Side-chain replacements in a nanobody directed at a bacterial cupin

The target was a cupin domain-containing protein from Pseudomonadota, possibly one domain of a longer chain. Its site comprised several β-strands and neighbouring loops, with hydrophobic side chains lying among charged and polar ones.

Target sequence: MSNLFDDLPRQADAELFTELLARDGLRIERIVSTGQSTPADQPYDQEHDEWVLLVKGAARLWIEGDGERDLRPGDHLLIPARRRHRVLWTPPDEPTVWLAIHLG

Starting nanobody sequence: QVQLVESGGGLVQPGGSLRLSCAASGFTVYTYEMYWVRQAPGKGPEWLSHMGAFSNSIKYTDSVKGRFTISRDNAKNTLYLQMNSLKPDDTAVYYCVALNPGILIKFYWGQGTQVTVSS

Residues are numbered sequentially along each chain, without an antibody numbering scheme. All structures and effects described here are computed predictions, and none was measured in an experiment.

In the starting model, the nanobody's CDR1 loop lay along the target's Glu19, Ala22, Asp24 and Arg27. CDR2 met the region around the target's Leu26 and His102, while CDR3 extended past its Phe17 and Tyr44 towards Val52 and Trp98. Each design was made by replacing nanobody residues in the running best, initially the starting sequence, and was compared with it.

Phe27Tyr, in CDR1, left predicted affinity about the same. Both rings only grazed the target's Glu19, so the added hydroxyl apparently had little to engage. The nanobody's Glu33 also came near the like-charged Glu47 of the target. The replacement was not kept.

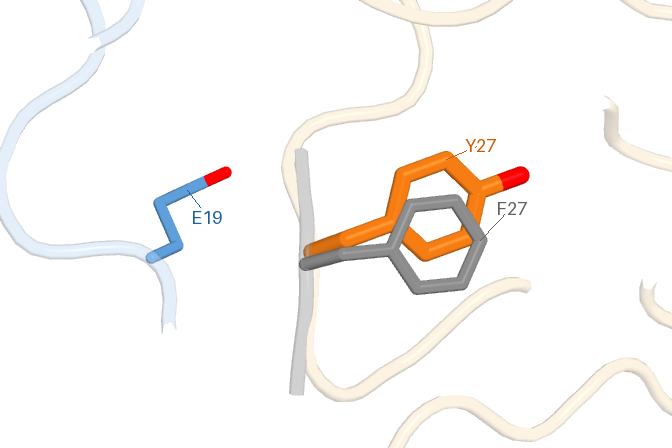
Phe27Tyr beside the target's Glu19, with the old side chain in gray, the new one in orange and target residues in blue. Dashes in these pictures mark polar contacts in a single prediction; some don't hold up in repeat predictions, and the text doesn't count them.

Phe54Ser, in CDR2, was predicted to diminish binding greatly and was discarded. The phenyl ring had rested against the target's Gly25, Leu26, Arg27, His48, His102 and Gly104, whereas the serine design could not be placed reliably. A small polar side chain probably could not cover such a broad patch.

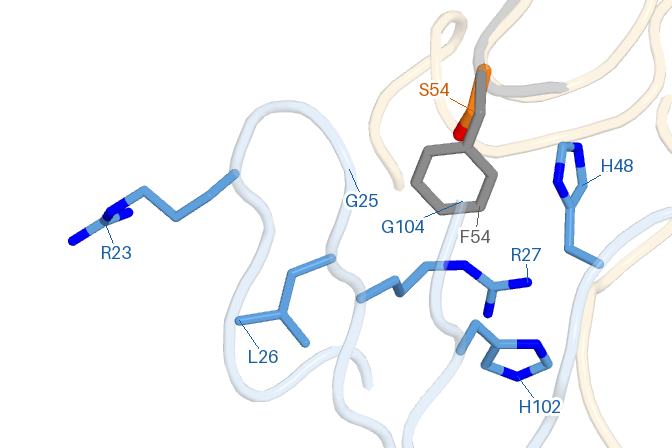
Phe54Ser, superimposed on the earlier pose, with the target's Leu26, Arg27, His48 and His102.

With Thr31Ser, in CDR1, the modelled interaction got weaker, and threonine stayed. It had lain against the target's Arg27 and hydrogen-bonded to it through both backbone and side chain. Serine retains the hydroxyl, yet the binding geometry became uncertain, suggesting that threonine's methyl group supplied packing or oriented the hydroxyl.

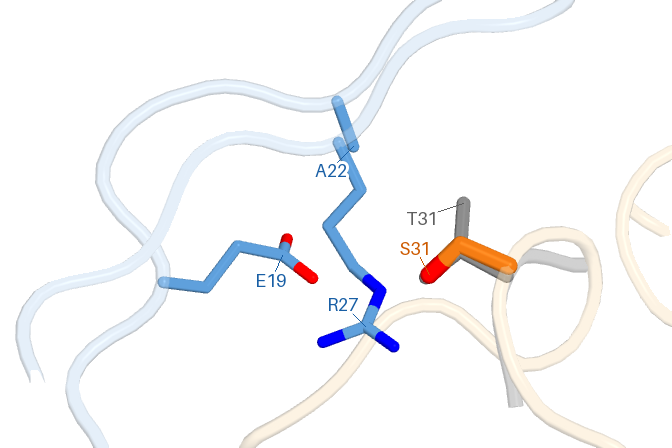
Thr31Ser near the target's Glu19, Ala22 and Arg27.

Leu104Phe, in CDR3, was predicted to boost binding. Leucine had touched the target's Glu15, Phe17 and Val87. Phenylalanine preserved these contacts and reached on to Ile31, Ser33 and Trp98, so the larger ring seemed to fill a mostly hydrophobic recess more completely. This design became the running best.

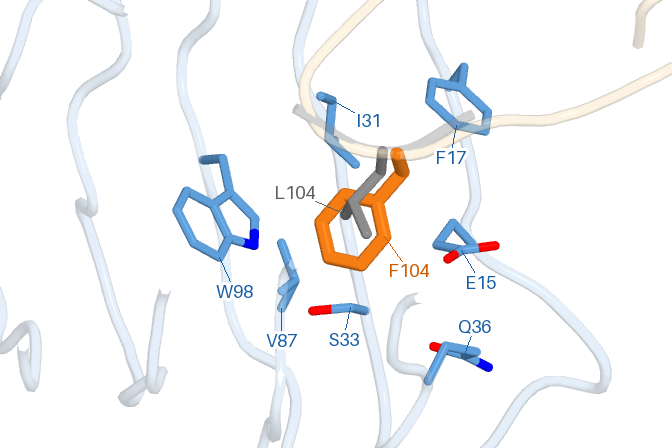
Leu104Phe among the target's Glu15, Phe17, Ile31, Val87 and Trp98.

Thr31Ile + Phe54Ile ranked far lower and was set aside. No dependable complex emerged to show the new contacts. The pair removed both the hydroxyl that bonded to the target's Arg27 and the ring that covered its Leu26 and histidines, and the effects of these losses could not be separated.

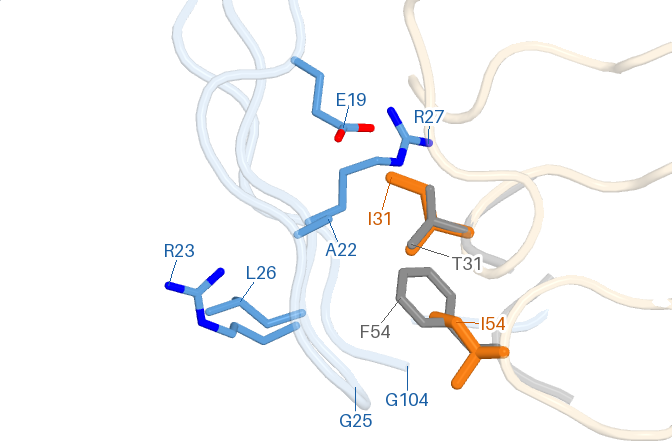
Thr31Ile + Phe54Ile, superimposed on the earlier pose, near the target's Glu19, Leu26 and Arg27.

Predicted affinity fell with Phe54Leu, which was not adopted. Leucine still touched the target's His48, His102 and Gly104, but lost Gly25, Leu26 and Arg27. Hydrogen bonds elsewhere shifted: the nanobody's Thr31 traded a bond to Arg27 for one to Glu19, while its Thr28 and Asn100 lost bonds to Glu19 and Glu29, respectively. A smaller aliphatic group appeared to do only part of the ring's job.

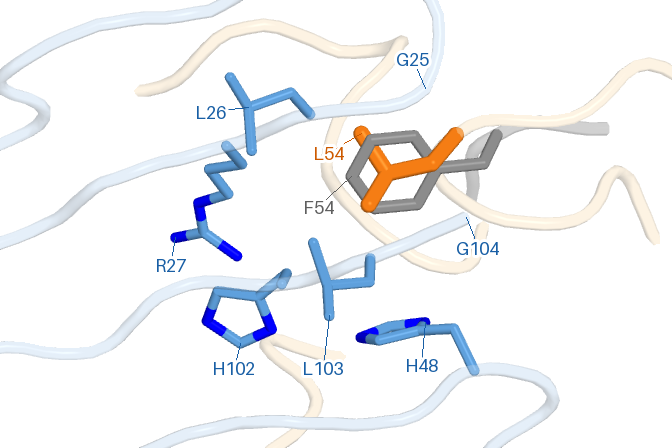
Phe54Leu with the target's Leu26, Arg27, His48, His102 and Gly104.

Phe54Ala was predicted to be severely damaging, and phenylalanine remained. Its contacts around the target's Leu26 and His102 gave way to an unresolved binding mode. Since nonpolar alanine fared badly just as serine had, the loss of bulk was probably the main difficulty.

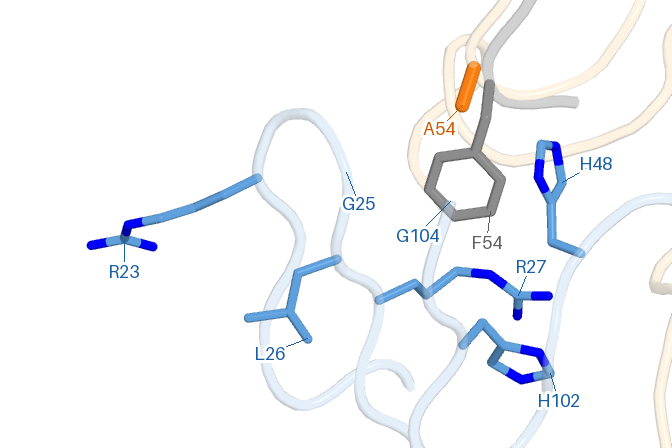
Phe54Ala facing the target's Leu26, Arg27, His48 and His102.

The modelled interaction became much weaker with Thr31Gln + Phe54Gln, a design that went no further and had no trustworthy placement. Glutamine can form hydrogen bonds, but it may have reproduced neither threonine's compact fit against the target's Arg27 nor the ring's broad nonpolar face. Either replacement could have been responsible.

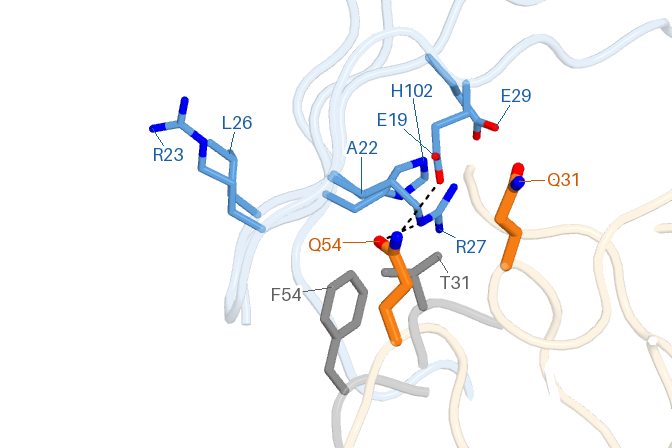
Thr31Gln + Phe54Gln near the target's Glu19, Leu26, Arg27 and His102.

Lys106Phe, in CDR3, was predicted to be tolerated, with no clear gain. Lysine had leaned on the target's Phe17, and phenylalanine did the same while adding Ala14. Elsewhere, the nanobody's Phe54 lost touch with the target's Arg27. The positive charge seemed dispensable, but lysine was carried forward.

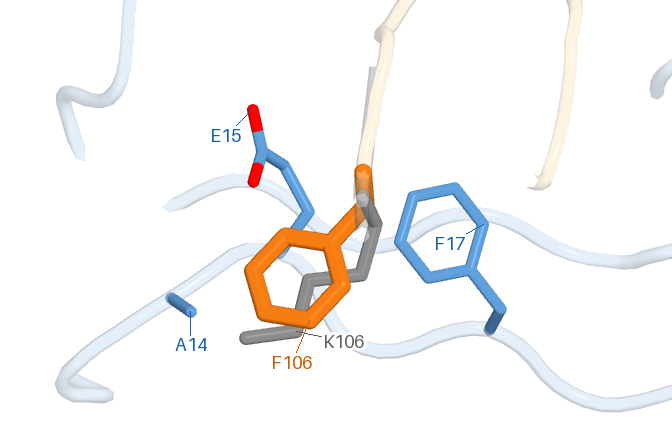
Lys106Phe beside the target's Ala14, Glu15 and Phe17.

Thr28Pro, in CDR1, made predicted affinity fall steeply and was dropped. Threonine had touched the target's Ala22 and bonded to Glu19 through both side chain and backbone. Proline has neither a hydroxyl nor a backbone NH to donate, and it restricts loop shape, which may explain why the model could not settle on an arrangement.

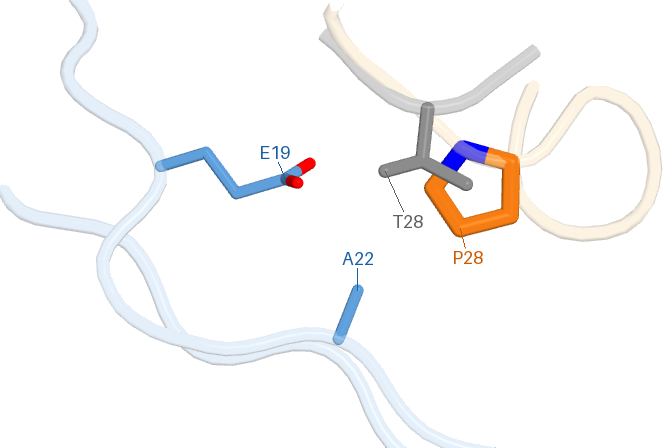
Thr28Pro next to the target's Glu19 and Ala22.

Thr31Trp ranked far below the running best and was not retained. Threonine's close association with the target's Arg27 was replaced by no credible docking geometry. The indole was probably too large and could not stand in for the hydroxyl. Together with the serine result, this suggested a narrow requirement for both size and polarity.

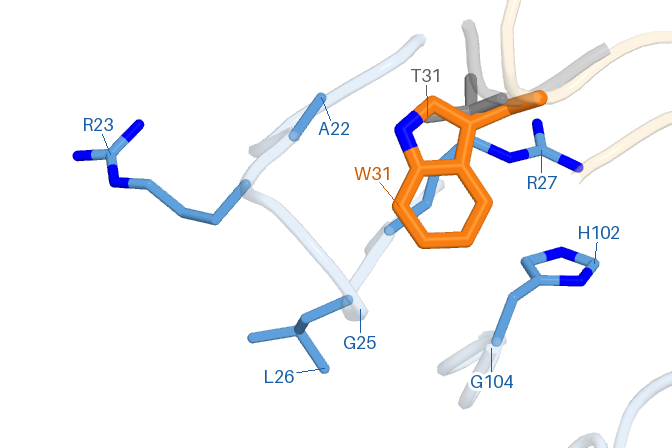
Thr31Trp near the target's Ala22, Leu26 and Arg27.

Phe104Ser + Ile105Met, both in CDR3, was predicted to diminish binding and left the running best unchanged. Serine hydrogen-bonded to the target's Glu15 and still touched Phe17, but gave up Ile31, Ser33, Val87 and Trp98. Methionine lay against the target's Tyr44, as isoleucine had. Emptying the recess was the likelier cause, although neither replacement was examined alone.

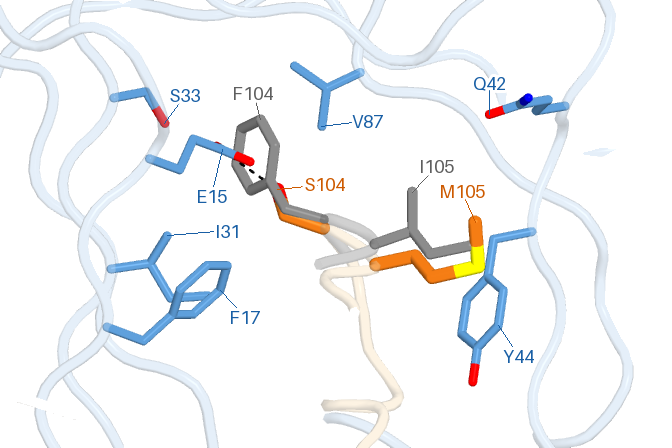
Phe104Ser + Ile105Met with the target's Glu15, Phe17, Ile31, Tyr44 and Val87.

With Ile105Gln, the modelled interaction got stronger. Glutamine maintained isoleucine's contact with the target's Tyr44 and added a hydrogen bond to the backbone of Asp45. Meanwhile, the nanobody's Leu99 and Pro101 lost contact with Tyr44, and Pro101 lost a backbone bond to the target's His102. A side chain with a nonpolar stem and a polar tip apparently suited this loop, and the design became the running best.

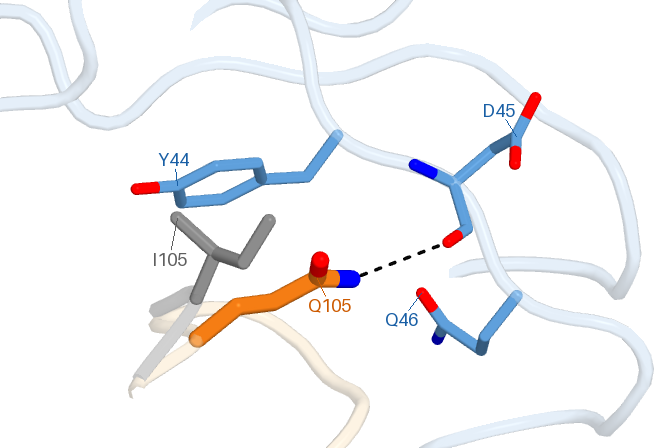
Ile105Gln alongside the target's Tyr44, Asp45 and Gln46.

Ile103Asn, in CDR3, was predicted to be highly damaging and was rejected. Isoleucine had nestled among the target's Val52, Leu61, Ile79, Val87 and Trp98, while touching Glu50 and bonding to it through the backbone. With asparagine, the complex was poorly defined. The residues are similar in size, so the cost probably came from burying an amide in a greasy pocket.

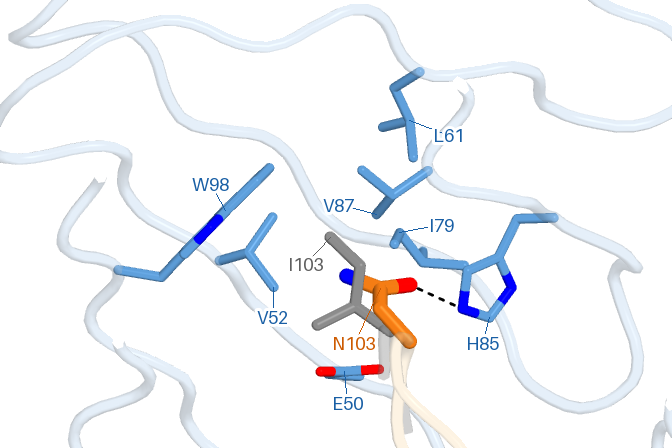
Ile103Asn among the target's Glu50, Val52, Leu61, Ile79, Val87 and Trp98.

Predicted affinity fell sharply with Tyr32Ser + Asn100Tyr, and neither replacement was kept. Tyr32 in CDR1 had lain against the target's Arg27, while Asn100 in CDR3 had touched its Phe17 and hydrogen-bonded to Arg27 and Glu29. The new design gave no reliable structure of the complex. Losing one ring, or crowding a polar network with another, could each account for the result.

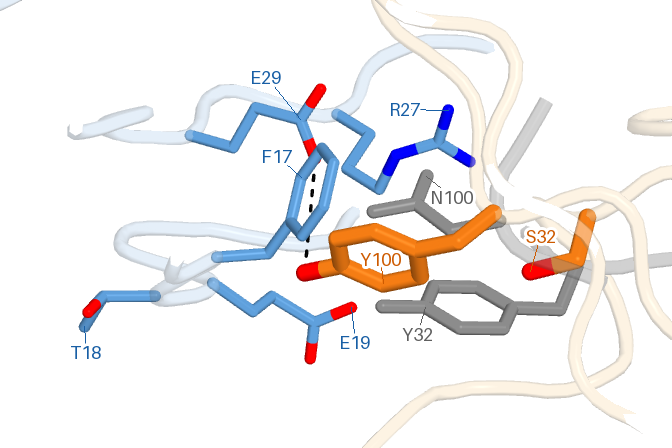
Tyr32Ser + Asn100Tyr near the target's Phe17, Arg27 and Glu29.

Tyr30Ser + Pro101Ser was predicted to be advantageous and became the running best. In CDR1, tyrosine had hydrogen-bonded to the target's Asp24, whereas serine found no consistent partner. In CDR3, proline's contact with the target's His48 gave way to glancing contacts with Arg27, Asp45, Gln46, His48 and His102. These changes did not explain the gain, and neither replacement could be credited alone.

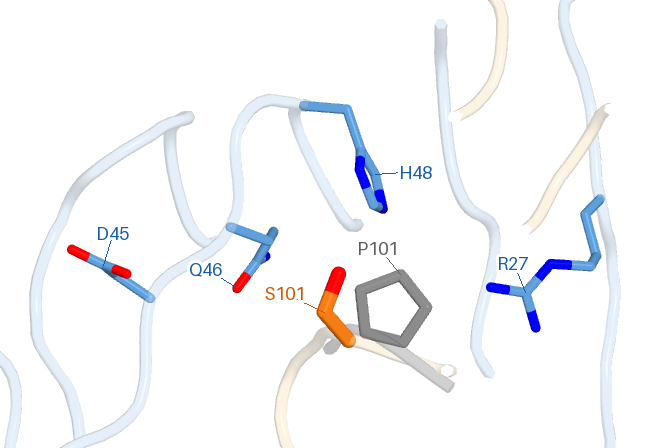
Pro101Ser near the target's Arg27, Asp45, Gln46 and His48.

Asn100Asp ranked lower and was not carried forward. Asparagine had hydrogen-bonded to both Arg27 and Glu29 of the target. Aspartate kept the contact with Phe17 and formed a salt bridge to Arg27, but brought its negative charge close to Glu29. That repulsion probably outweighed the new attraction, whereas a neutral amide could serve both neighbours.

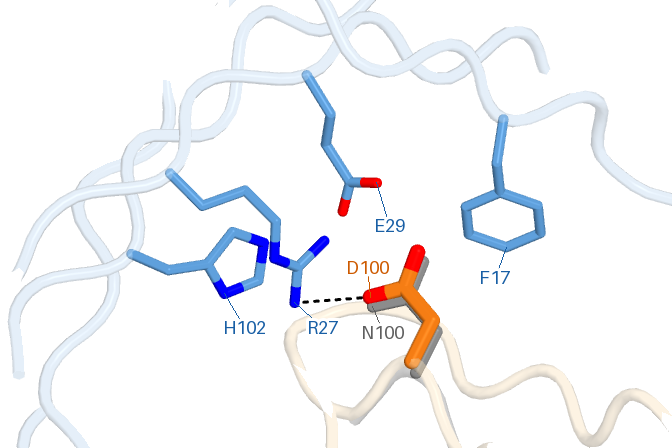
Asn100Asp with the target's Phe17, Arg27 and Glu29.

The best design overall was Tyr30Ser + Pro101Ser + Leu104Phe + Ile105Gln. It ranked far higher than the starting nanobody, with moderate confidence in its predicted interface. Gln105 still lay against the target's Tyr44, but its bond to Asp45 was absent from this model, leaving that bond's importance uncertain.

Final nanobody sequence: QVQLVESGGGLVQPGGSLRLSCAASGFTVSTYEMYWVRQAPGKGPEWLSHMGAFSNSIKYTDSVKGRFTISRDNAKNTLYLQMNSLKPDDTAVYYCVALNSGIFQKFYWGQGTQVTVSS

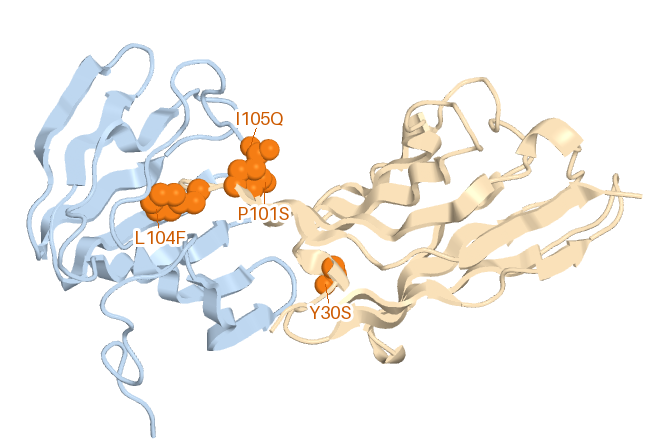
The final complex, with the target in pale blue, the nanobody in pale orange and side chains that differ from the start as orange spheres.

For this target, the predictions favoured a binder with well-fitted hydrophobic side chains at three positions: isoleucine at 103 in the pocket lined by the target's Val52, Leu61 and Ile79, phenylalanine at 104 between its Phe17 and Trp98, and phenylalanine at 54 across its Leu26 and histidines. Around these, they favoured compact, neutral hydrogen-bonding residues, with the nanobody's Thr28 facing Glu19, Thr31 facing Arg27, and Asn100 bridging Arg27 and Glu29. Glutamine was preferred to isoleucine at 105. The serines at 30 and 101 were supported only as a pair, as was retaining Tyr32 with Asn100, while positions 27 and 106 accepted the aromatic replacements tried. The changes to avoid were a smaller side chain at 54, a polar one at 103, proline at 28, shrinking or greatly enlarging Thr31, and a negative charge at 100 beside the target's Glu29.